Designing a nanobody against ThiS protein

Target, ThiS protein: MNLKINGNQIEVPASVKTVAELLTHLELDNRIVVVERNKDILQKDDHTDTSVFDGDQIEIVTFVGGG

Starting nanobody (sequential numbering, not an antibody scheme): QVQLVESGGGLVQAGGSLRLSCAASGRTSSILLEGWFRQAQGKEREFVATIDSYYGETYYTNSVKGRFTISRDDATNTVYLQMNSLKPEDTAIYYCAAAVLHRDEEDETTTIYEYWGQGTQVTVSS

Structure prediction before any mutation:
Amino acid sequence: MNLKINGNQIEVPASVKTVAELLTHLELDNRIVVVERNKDILQKDDHTDTSVFDGDQIEIVTFVGGG
Amino acid sequence: QVQLVESGGGLVQAGGSLRLSCAASGRTSSILLEGWFRQAQGKEREFVATIDSYYGETYYTNSVKGRFTISRDDATNTVYLQMNSLKPEDTAIYYCAAAVLHRDEEDETTTIYEYWGQGTQVTVSS
């Protein structure tokens, strides 16, 4: 399936079903993140129960340690 | 643009307390995530604590859990780090950081910006 992640079209495996699984696929599951799905900011506890679908717009906000 | 200014650092005896402040100015309504990092001499910068701007959810590195508390005052755009039961190993330069999501309405692109303060020294004597 195709997602728009941080402004980029990204193809992810169909096995990715949830926001938590998406974060693991992106190697972000051990980072402190704020996730916005289709302009809805998610609580951290909702990542495991929030589904992702083809064409979803995902913003993942984290610190990458700049500086 | 966002500017961050840390204050509240200093010299304190082990077991003591300090409260750090991070005052944000500029386009602060776009901040989604704020936090504190620290860097001891000769070490890599490490995560200490974060708070999100929407739900107020907090997260701490294990070595500070139960001793440090991050909080936010929306009226003053200020984030605090209350540091209790300080240990010599907490000695570091403490940095405030903010992550901002920017949307360009014309081409529907998004960019994530990180802003960092200049740092404030915390020294814990034994």

All structures and binding effects here are computed predictions that would need confirming by experiment.

1. The first mutant is Y55F/E57H/A98I/E114L. The nanobody's Tyr55, Glu57 and Glu114 hydrogen-bond to the target backbone at Ile41, Lys44 and Val64 respectively, while Ala98 grazes target Phe63. Predicted binding is weaker, so the start remains the parent sequence. Phe55 and Leu114 retain some packing, but those hydrogen bonds disappear and Ile98 gains nothing. Losing polar anchors without compensation is the likely cost.

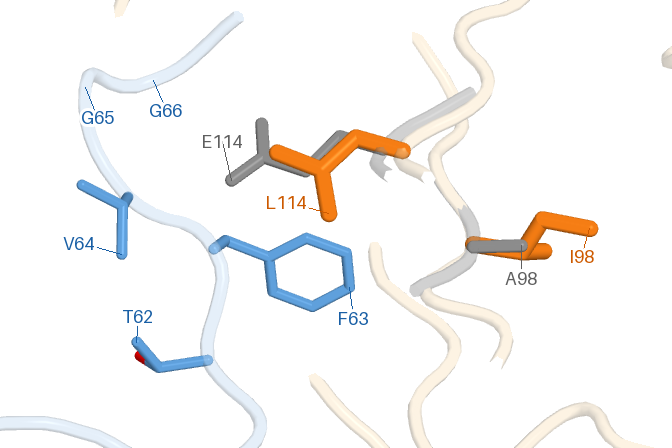
E114L and A98I near target Phe63 and Val64, with old side chains gray, new ones orange and target residues blue. The close-ups each come from a single predicted structure, whose polar contacts are dashed; the text follows the consensus of the predictions, so the two can differ.

2. Next comes L33A/G35R/E108G/I112L. In CDR1, Leu33 rests on target Val34 and Phe63, and Gly35 brushes Phe63. In CDR3, Glu108 skims target Lys4 and Ile112 covers target Val61. Predicted binding is much weaker, and the edits are dropped. No reliable complex emerges, but shrinking a leucine and putting arginine beside an aromatic ring could both disrupt hydrophobic packing.

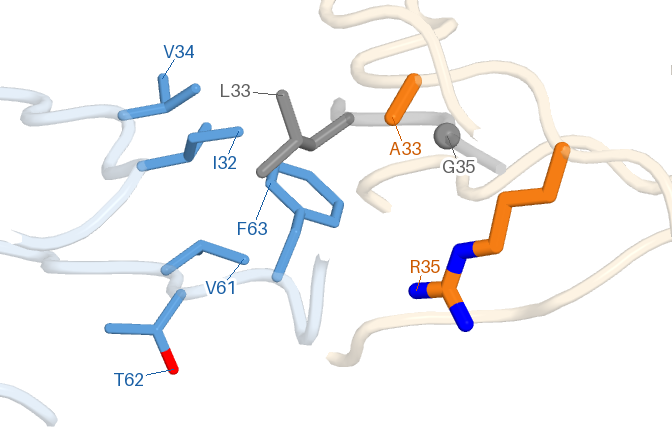
L33A and G35R beside target Val34, Val61 and Phe63.

3. D52I/S53V/Y55F/T110P replaces Asp52, which just reaches target Val34; Ser53, which has no stable contact; Tyr55, which lies along target Ile41, Leu42 and Gln43; and Thr110, which hydrogen-bonds to target Glu59. Predicted binding is stronger, and this becomes the parent sequence. Ile52 now packs against Val34, and the nanobody's Leu33 adds target Val61 and Thr62. Phe55 and Pro110 keep their packing without hydrogen bonds, and the nanobody's Glu57 loses its bond to target Lys44. Better nonpolar coverage probably outweighs these losses, which also suggests that Glu114's bond was the more important one in mutant 1.

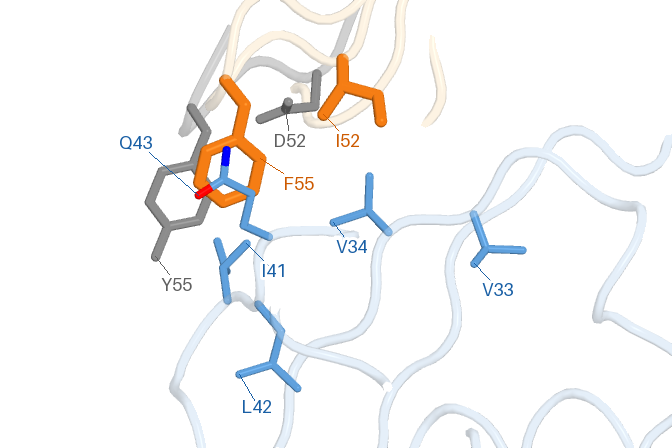
Y55F and D52I with target Val34, Ile41, Leu42 and Gln43.

4. In L33W/G35L/Y54M/I112Y, the outgoing Leu33 spans target Val34, Val61, Thr62 and Phe63. Gly35 sits near Phe63, Tyr54 leans on target Ile41, and Ile112 on Val61. The mutant is discarded, with much weaker predicted binding. Yet Trp33 reaches target Ile32 and Val33, Leu35 meets Phe63, Met54 keeps Ile41, and Tyr112 bonds to the Thr62 backbone. The extra bulk may distort the fit, since Trp33 leaves Val61 and the nanobody's Leu101 leaves target Glu59.

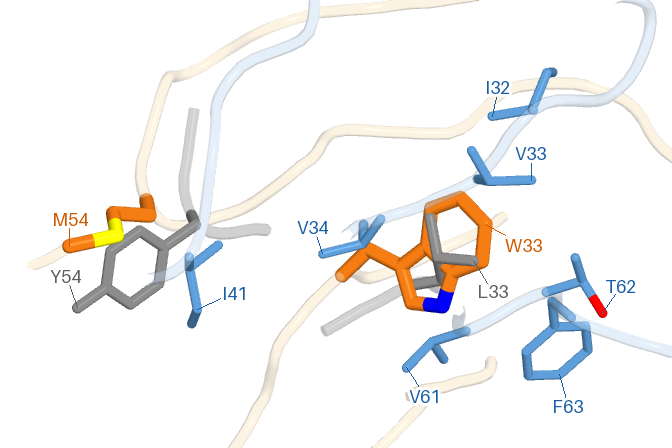
L33W and Y54M among target Ile32, Val34, Ile41 and Phe63.

5. L33F/F55Y/I112L alters Leu33 by target Phe63, Phe55 along target Ile41 to Gln43, and Ile112 on target Val61. Predicted binding comes out much weaker, and the parent sequence stays. The complex is too uncertain to read. Tyr55 was accommodated at the start, so suspicion falls more on the rigid ring at 33 or the altered branching at 112.

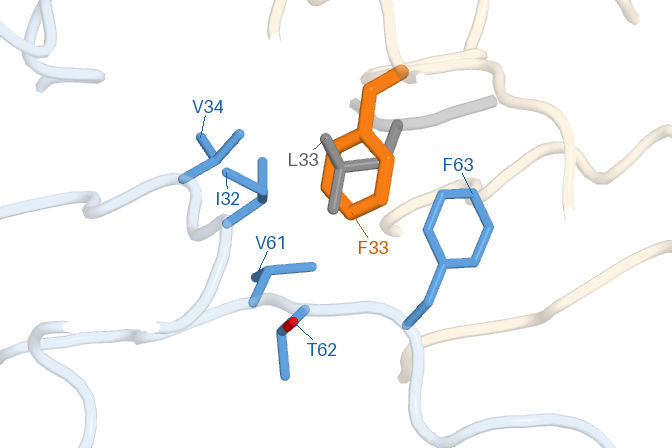
L33F with target Val34, Val61, Thr62 and Phe63.

6. G35A/Y54F/L101I changes Gly35 at the edge of target Phe63, Tyr54 on target Ile41, and Leu101 against target Glu36 and Glu59. Conservative as they look, the edits give much weaker predicted binding and are not kept. Ala35 touches Phe63, but Phe54 and Ile101 nearly lose their partners, and the nanobody's Leu33 slips off target Val61 and Thr62. Small shape changes seem enough to loosen the fit.

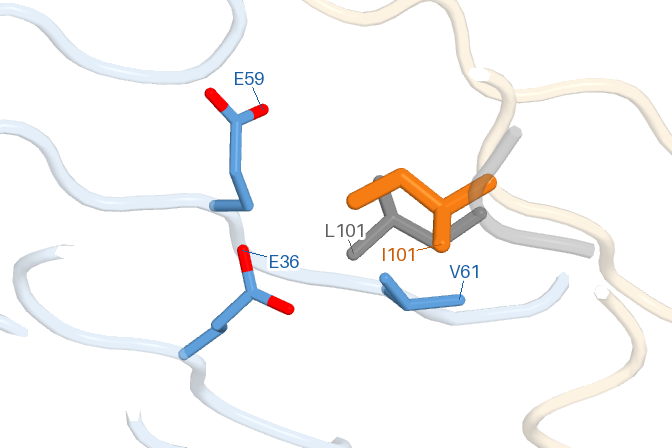
L101I near target Glu36, Glu59 and Val61.

7. Of the residues replaced in Y54L/V100T/E108G, only Tyr54 has a steady partner, target Ile41. With stronger predicted binding, this mutant takes over as the parent sequence. Leu54 still packs on Ile41, while Thr100 and Gly108 make no lasting contact, so the contacts do not explain the gain. Leucine may suit Ile41 better, or the other edits may help CDR3 settle.

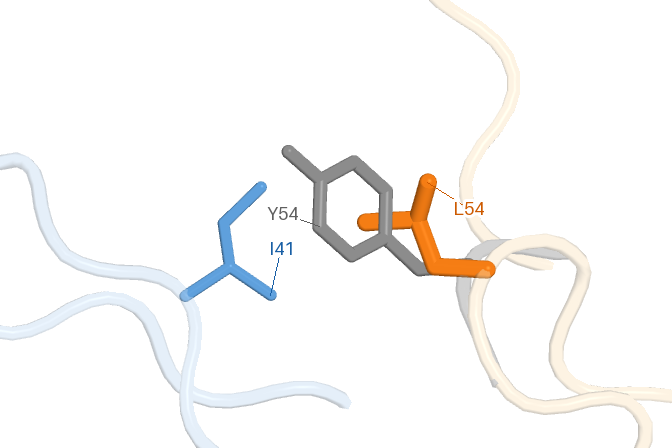
Y54L next to target Ile41.

8. L32M/E34I/E57D replaces Leu32, which bridges target Val34, Ile41 and Val61, along with Glu34 and Glu57, which graze target Phe63 and Lys44 respectively. Predicted binding is stronger, and the edits are carried forward. Met32 holds the same partners, Ile34 only brushes Phe63, Asp57 has no steady contact, and the nanobody's Leu33 loses Val61. The cause is unclear, though a flexible methionine and less charge beside Phe63 could both suit this hydrophobic surface.

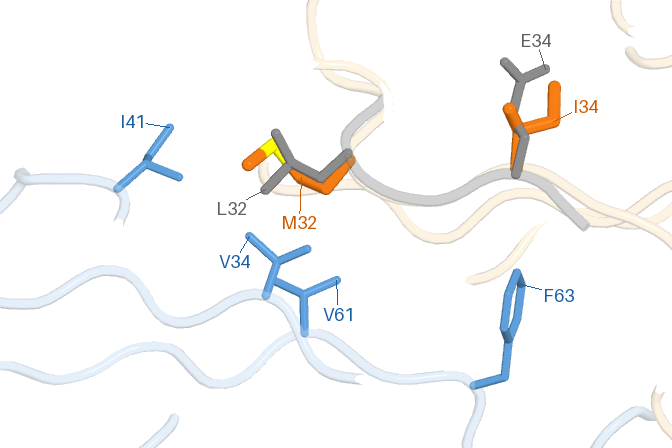
L32M and E34I with target Val34, Ile41, Val61 and Phe63.

9. With L33D/L54F/A97Q, the affected contacts are Leu33 on target Val34, Thr62 and Phe63, Leu54 on target Ile41, and Ala97 on Phe63. Predicted binding is far weaker, leaving the parent sequence in place. There is no dependable pose. Burying aspartate among nonpolar groups is usually costly, and glutamine may not fit alanine's space.

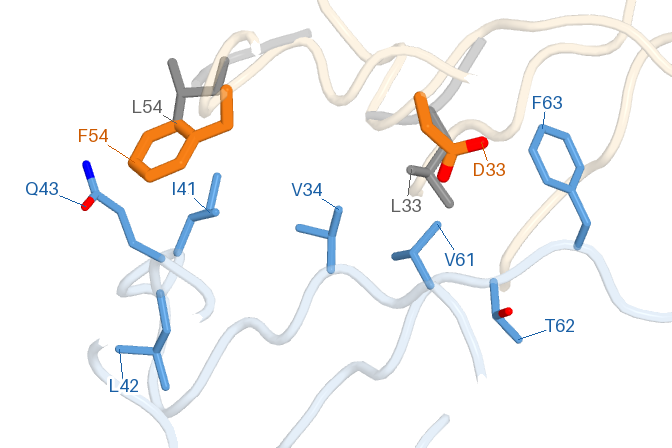
L33D and L54F overlaid on the parent's pose, near target Val34, Ile41 and Phe63.

10. M32L/F55Y/P110T/E114K restores earlier residues in place of Met32 (on target Val34, Ile41 and Val61), Phe55 (on target Ile41 to Gln43) and Pro110 (on target Glu59). It also replaces Glu114, which packs on target Phe63 and bonds to the Val64 backbone. Much weaker predicted binding rules it out. No credible pose is found. The restored residues all appeared in the well-defined starting complex, making Lys114 the main suspect, since it cannot accept a hydrogen bond as glutamate does.

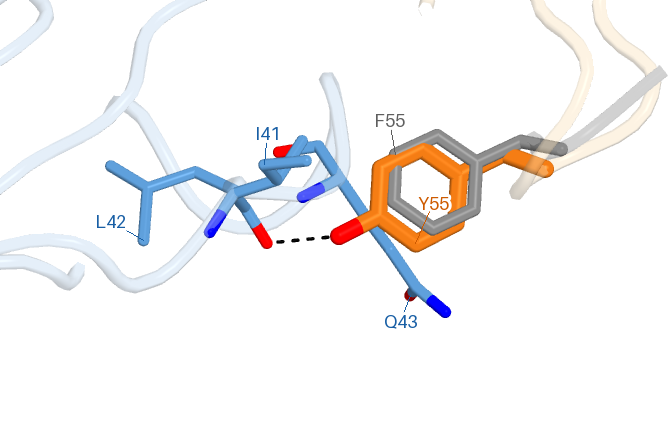
F55Y alongside target Ile41, Leu42 and Gln43.

11. L33I/L54Y/A98T/P110I edits Leu33 on target Val34, Thr62 and Phe63, Leu54 on target Ile41, Ala98 near Phe63, and Pro110 on target Glu59. Predicted binding is much weaker, and nothing is retained. Ile33 trades Thr62 for target Val61, while the other new residues keep the old partners. The nanobody's Met32 loses Ile41 and its Leu101 loses target Glu36, suggesting that the changed shapes displace neighbors.

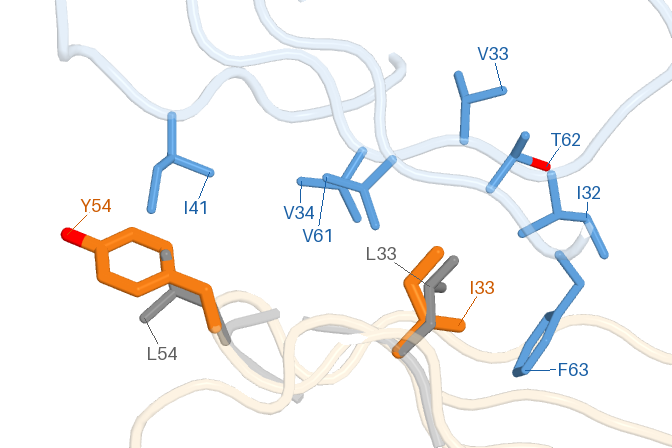
L33I and L54Y around target Val34, Ile41, Val61 and Phe63.

12. L54W/L101G/R103N replaces Leu54 on target Ile41, Leu101 on target Glu36 and Glu59, and Arg103, which forms a salt bridge with Glu36 but lies close to the like-charged target Lys39. The parent sequence stands, as predicted binding is far weaker. The mutant has no trustworthy pose. Glycine removes Leu101's packing and may loosen CDR3, while tryptophan could crowd Ile41.

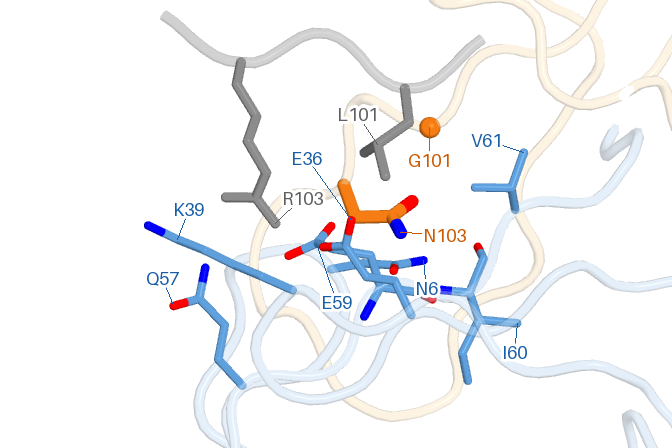
R103N and L101G superimposed on the parent's pose, near target Glu36, Lys39 and Glu59.

13. In I34V/G35R/I52M/A99Q, the original Ile34 and Gly35 skim target Phe63, Ala99 packs against it, and Ile52 contacts target Val34. This gives much weaker predicted binding and is set aside. Its docking is unresolved, but long polar side chains at 35 and 99 plausibly take up the room Phe63 needs.

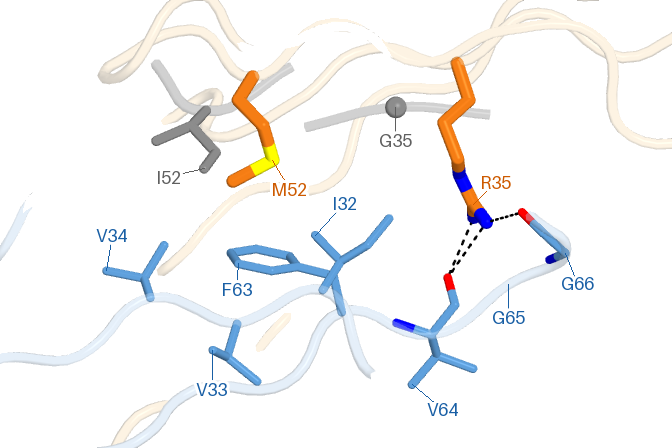
I52M and G35R with target Ile32, Val34 and Phe63.

14. L54Y/A98V/E114V changes Leu54 on target Ile41, Ala98 near target Phe63, and Glu114 on Phe63 and the target's Val64 backbone. Predicted binding is much weaker, so the parent sequence is kept. Tyr54 and Val98 add no contacts, and Val114 touches Phe63 without the hydrogen bond. Framework residues Phe37 and Phe47 also lose target Gly66 and Ile32 respectively, consistent with Glu114 helping to hold the target in position.

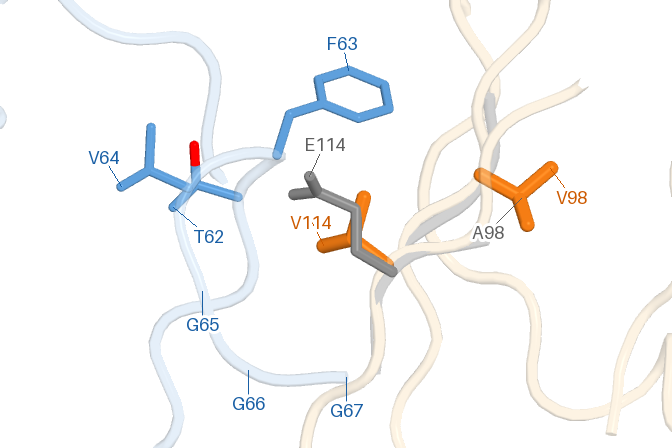
E114V and A98V by target Phe63, Val64 and Gly66.

15. M32R/H102Y/E106D replaces Met32, on target Val34, Ile41 and Val61, plus His102 and Glu106, which lack stable contacts. Predicted binding is about the same, and the parent sequence is unchanged. Arg32 keeps Val34 and Val61 and gives up Ile41, but forms a salt bridge with target Glu36. The nanobody's Arg103 gains one with target Glu59. Charge pairing may offset the lost packing.

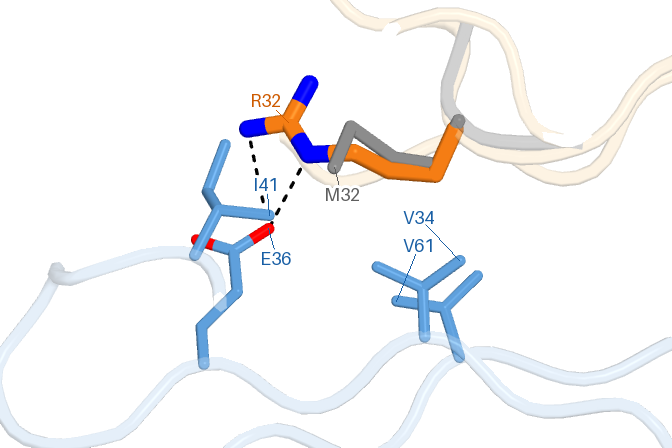
M32R with target Val34, Glu36, Ile41 and Val61.

16. T100V/R103Q/I112R alters Thr100, which grazes target Val61; Arg103, paired with target Glu36 beside Lys39; and Ile112, on Val61. Predicted binding is essentially unchanged, and the edits are not adopted. Val100 has no steady contact, while Gln103 hydrogen-bonds to Glu36 and Lys39. Arg112 still covers Val61, reaches target Asn6 and pairs with target Glu59. One salt bridge appears to substitute for another.

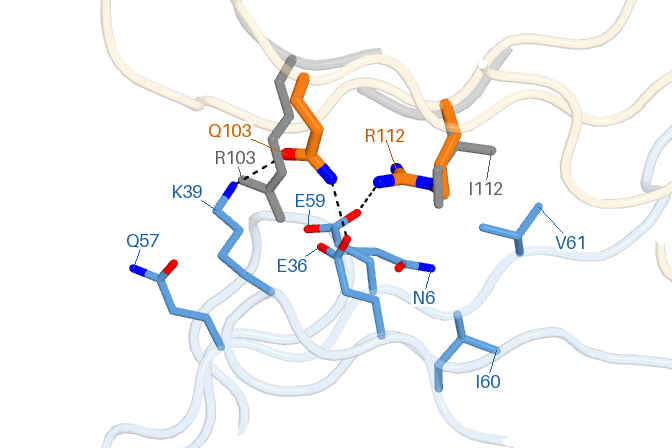
I112R and R103Q near target Asn6, Glu36, Lys39, Glu59 and Val61.

The best design is mutant 8, which includes the edits of mutants 3 and 7. Its modelled interface is confident, and its predicted binding is much stronger than the start's.

Final nanobody: QVQLVESGGGLVQAGGSLRLSCAASGRTSSIMLIGWFRQAQGKEREFVATIIVLFGDTYYTNSVKGRFTISRDDATNTVYLQMNSLKPEDTAIYYCAAATLHRDEEDGTPTIYEYWGQGTQVTVSS

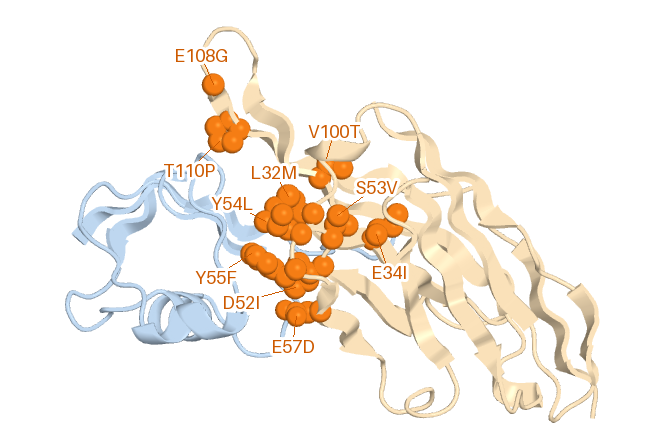
The final complex, with the target pale blue, the nanobody pale orange and side chains differing from the start as orange spheres.

For ThiS, the predictions favor closely fitted hydrophobic coverage, although edits always came in groups and individual roles are inferred. Target Phe63 is central, surrounded by the nanobody's Leu33, Phe37, Ala97, Ala99 and Glu114. Keep leucine at 33, glycine at 35 and alanine at 97 to 99, since every mutant changing these had weaker predicted binding. Retain Glu114 for its hydrogen bond to the target's Val64 backbone.

The target's Val34, Ile41 and Val61 favor nonpolar partners, supplied by the nanobody's Met32, Ile52, Leu54, Phe55 and Ile112, while its Phe47, Thr50 and Tyr59 cover target Ile32. Near target Glu36 and Glu59, the predictions favor keeping the nanobody's Leu101 and tolerate arginine at 32 or 112 and glutamine at 103, without a net gain. Avoid aromatics at 54, new bulk or charge around Phe63, and the assumption that extra contacts or conservative swaps will help.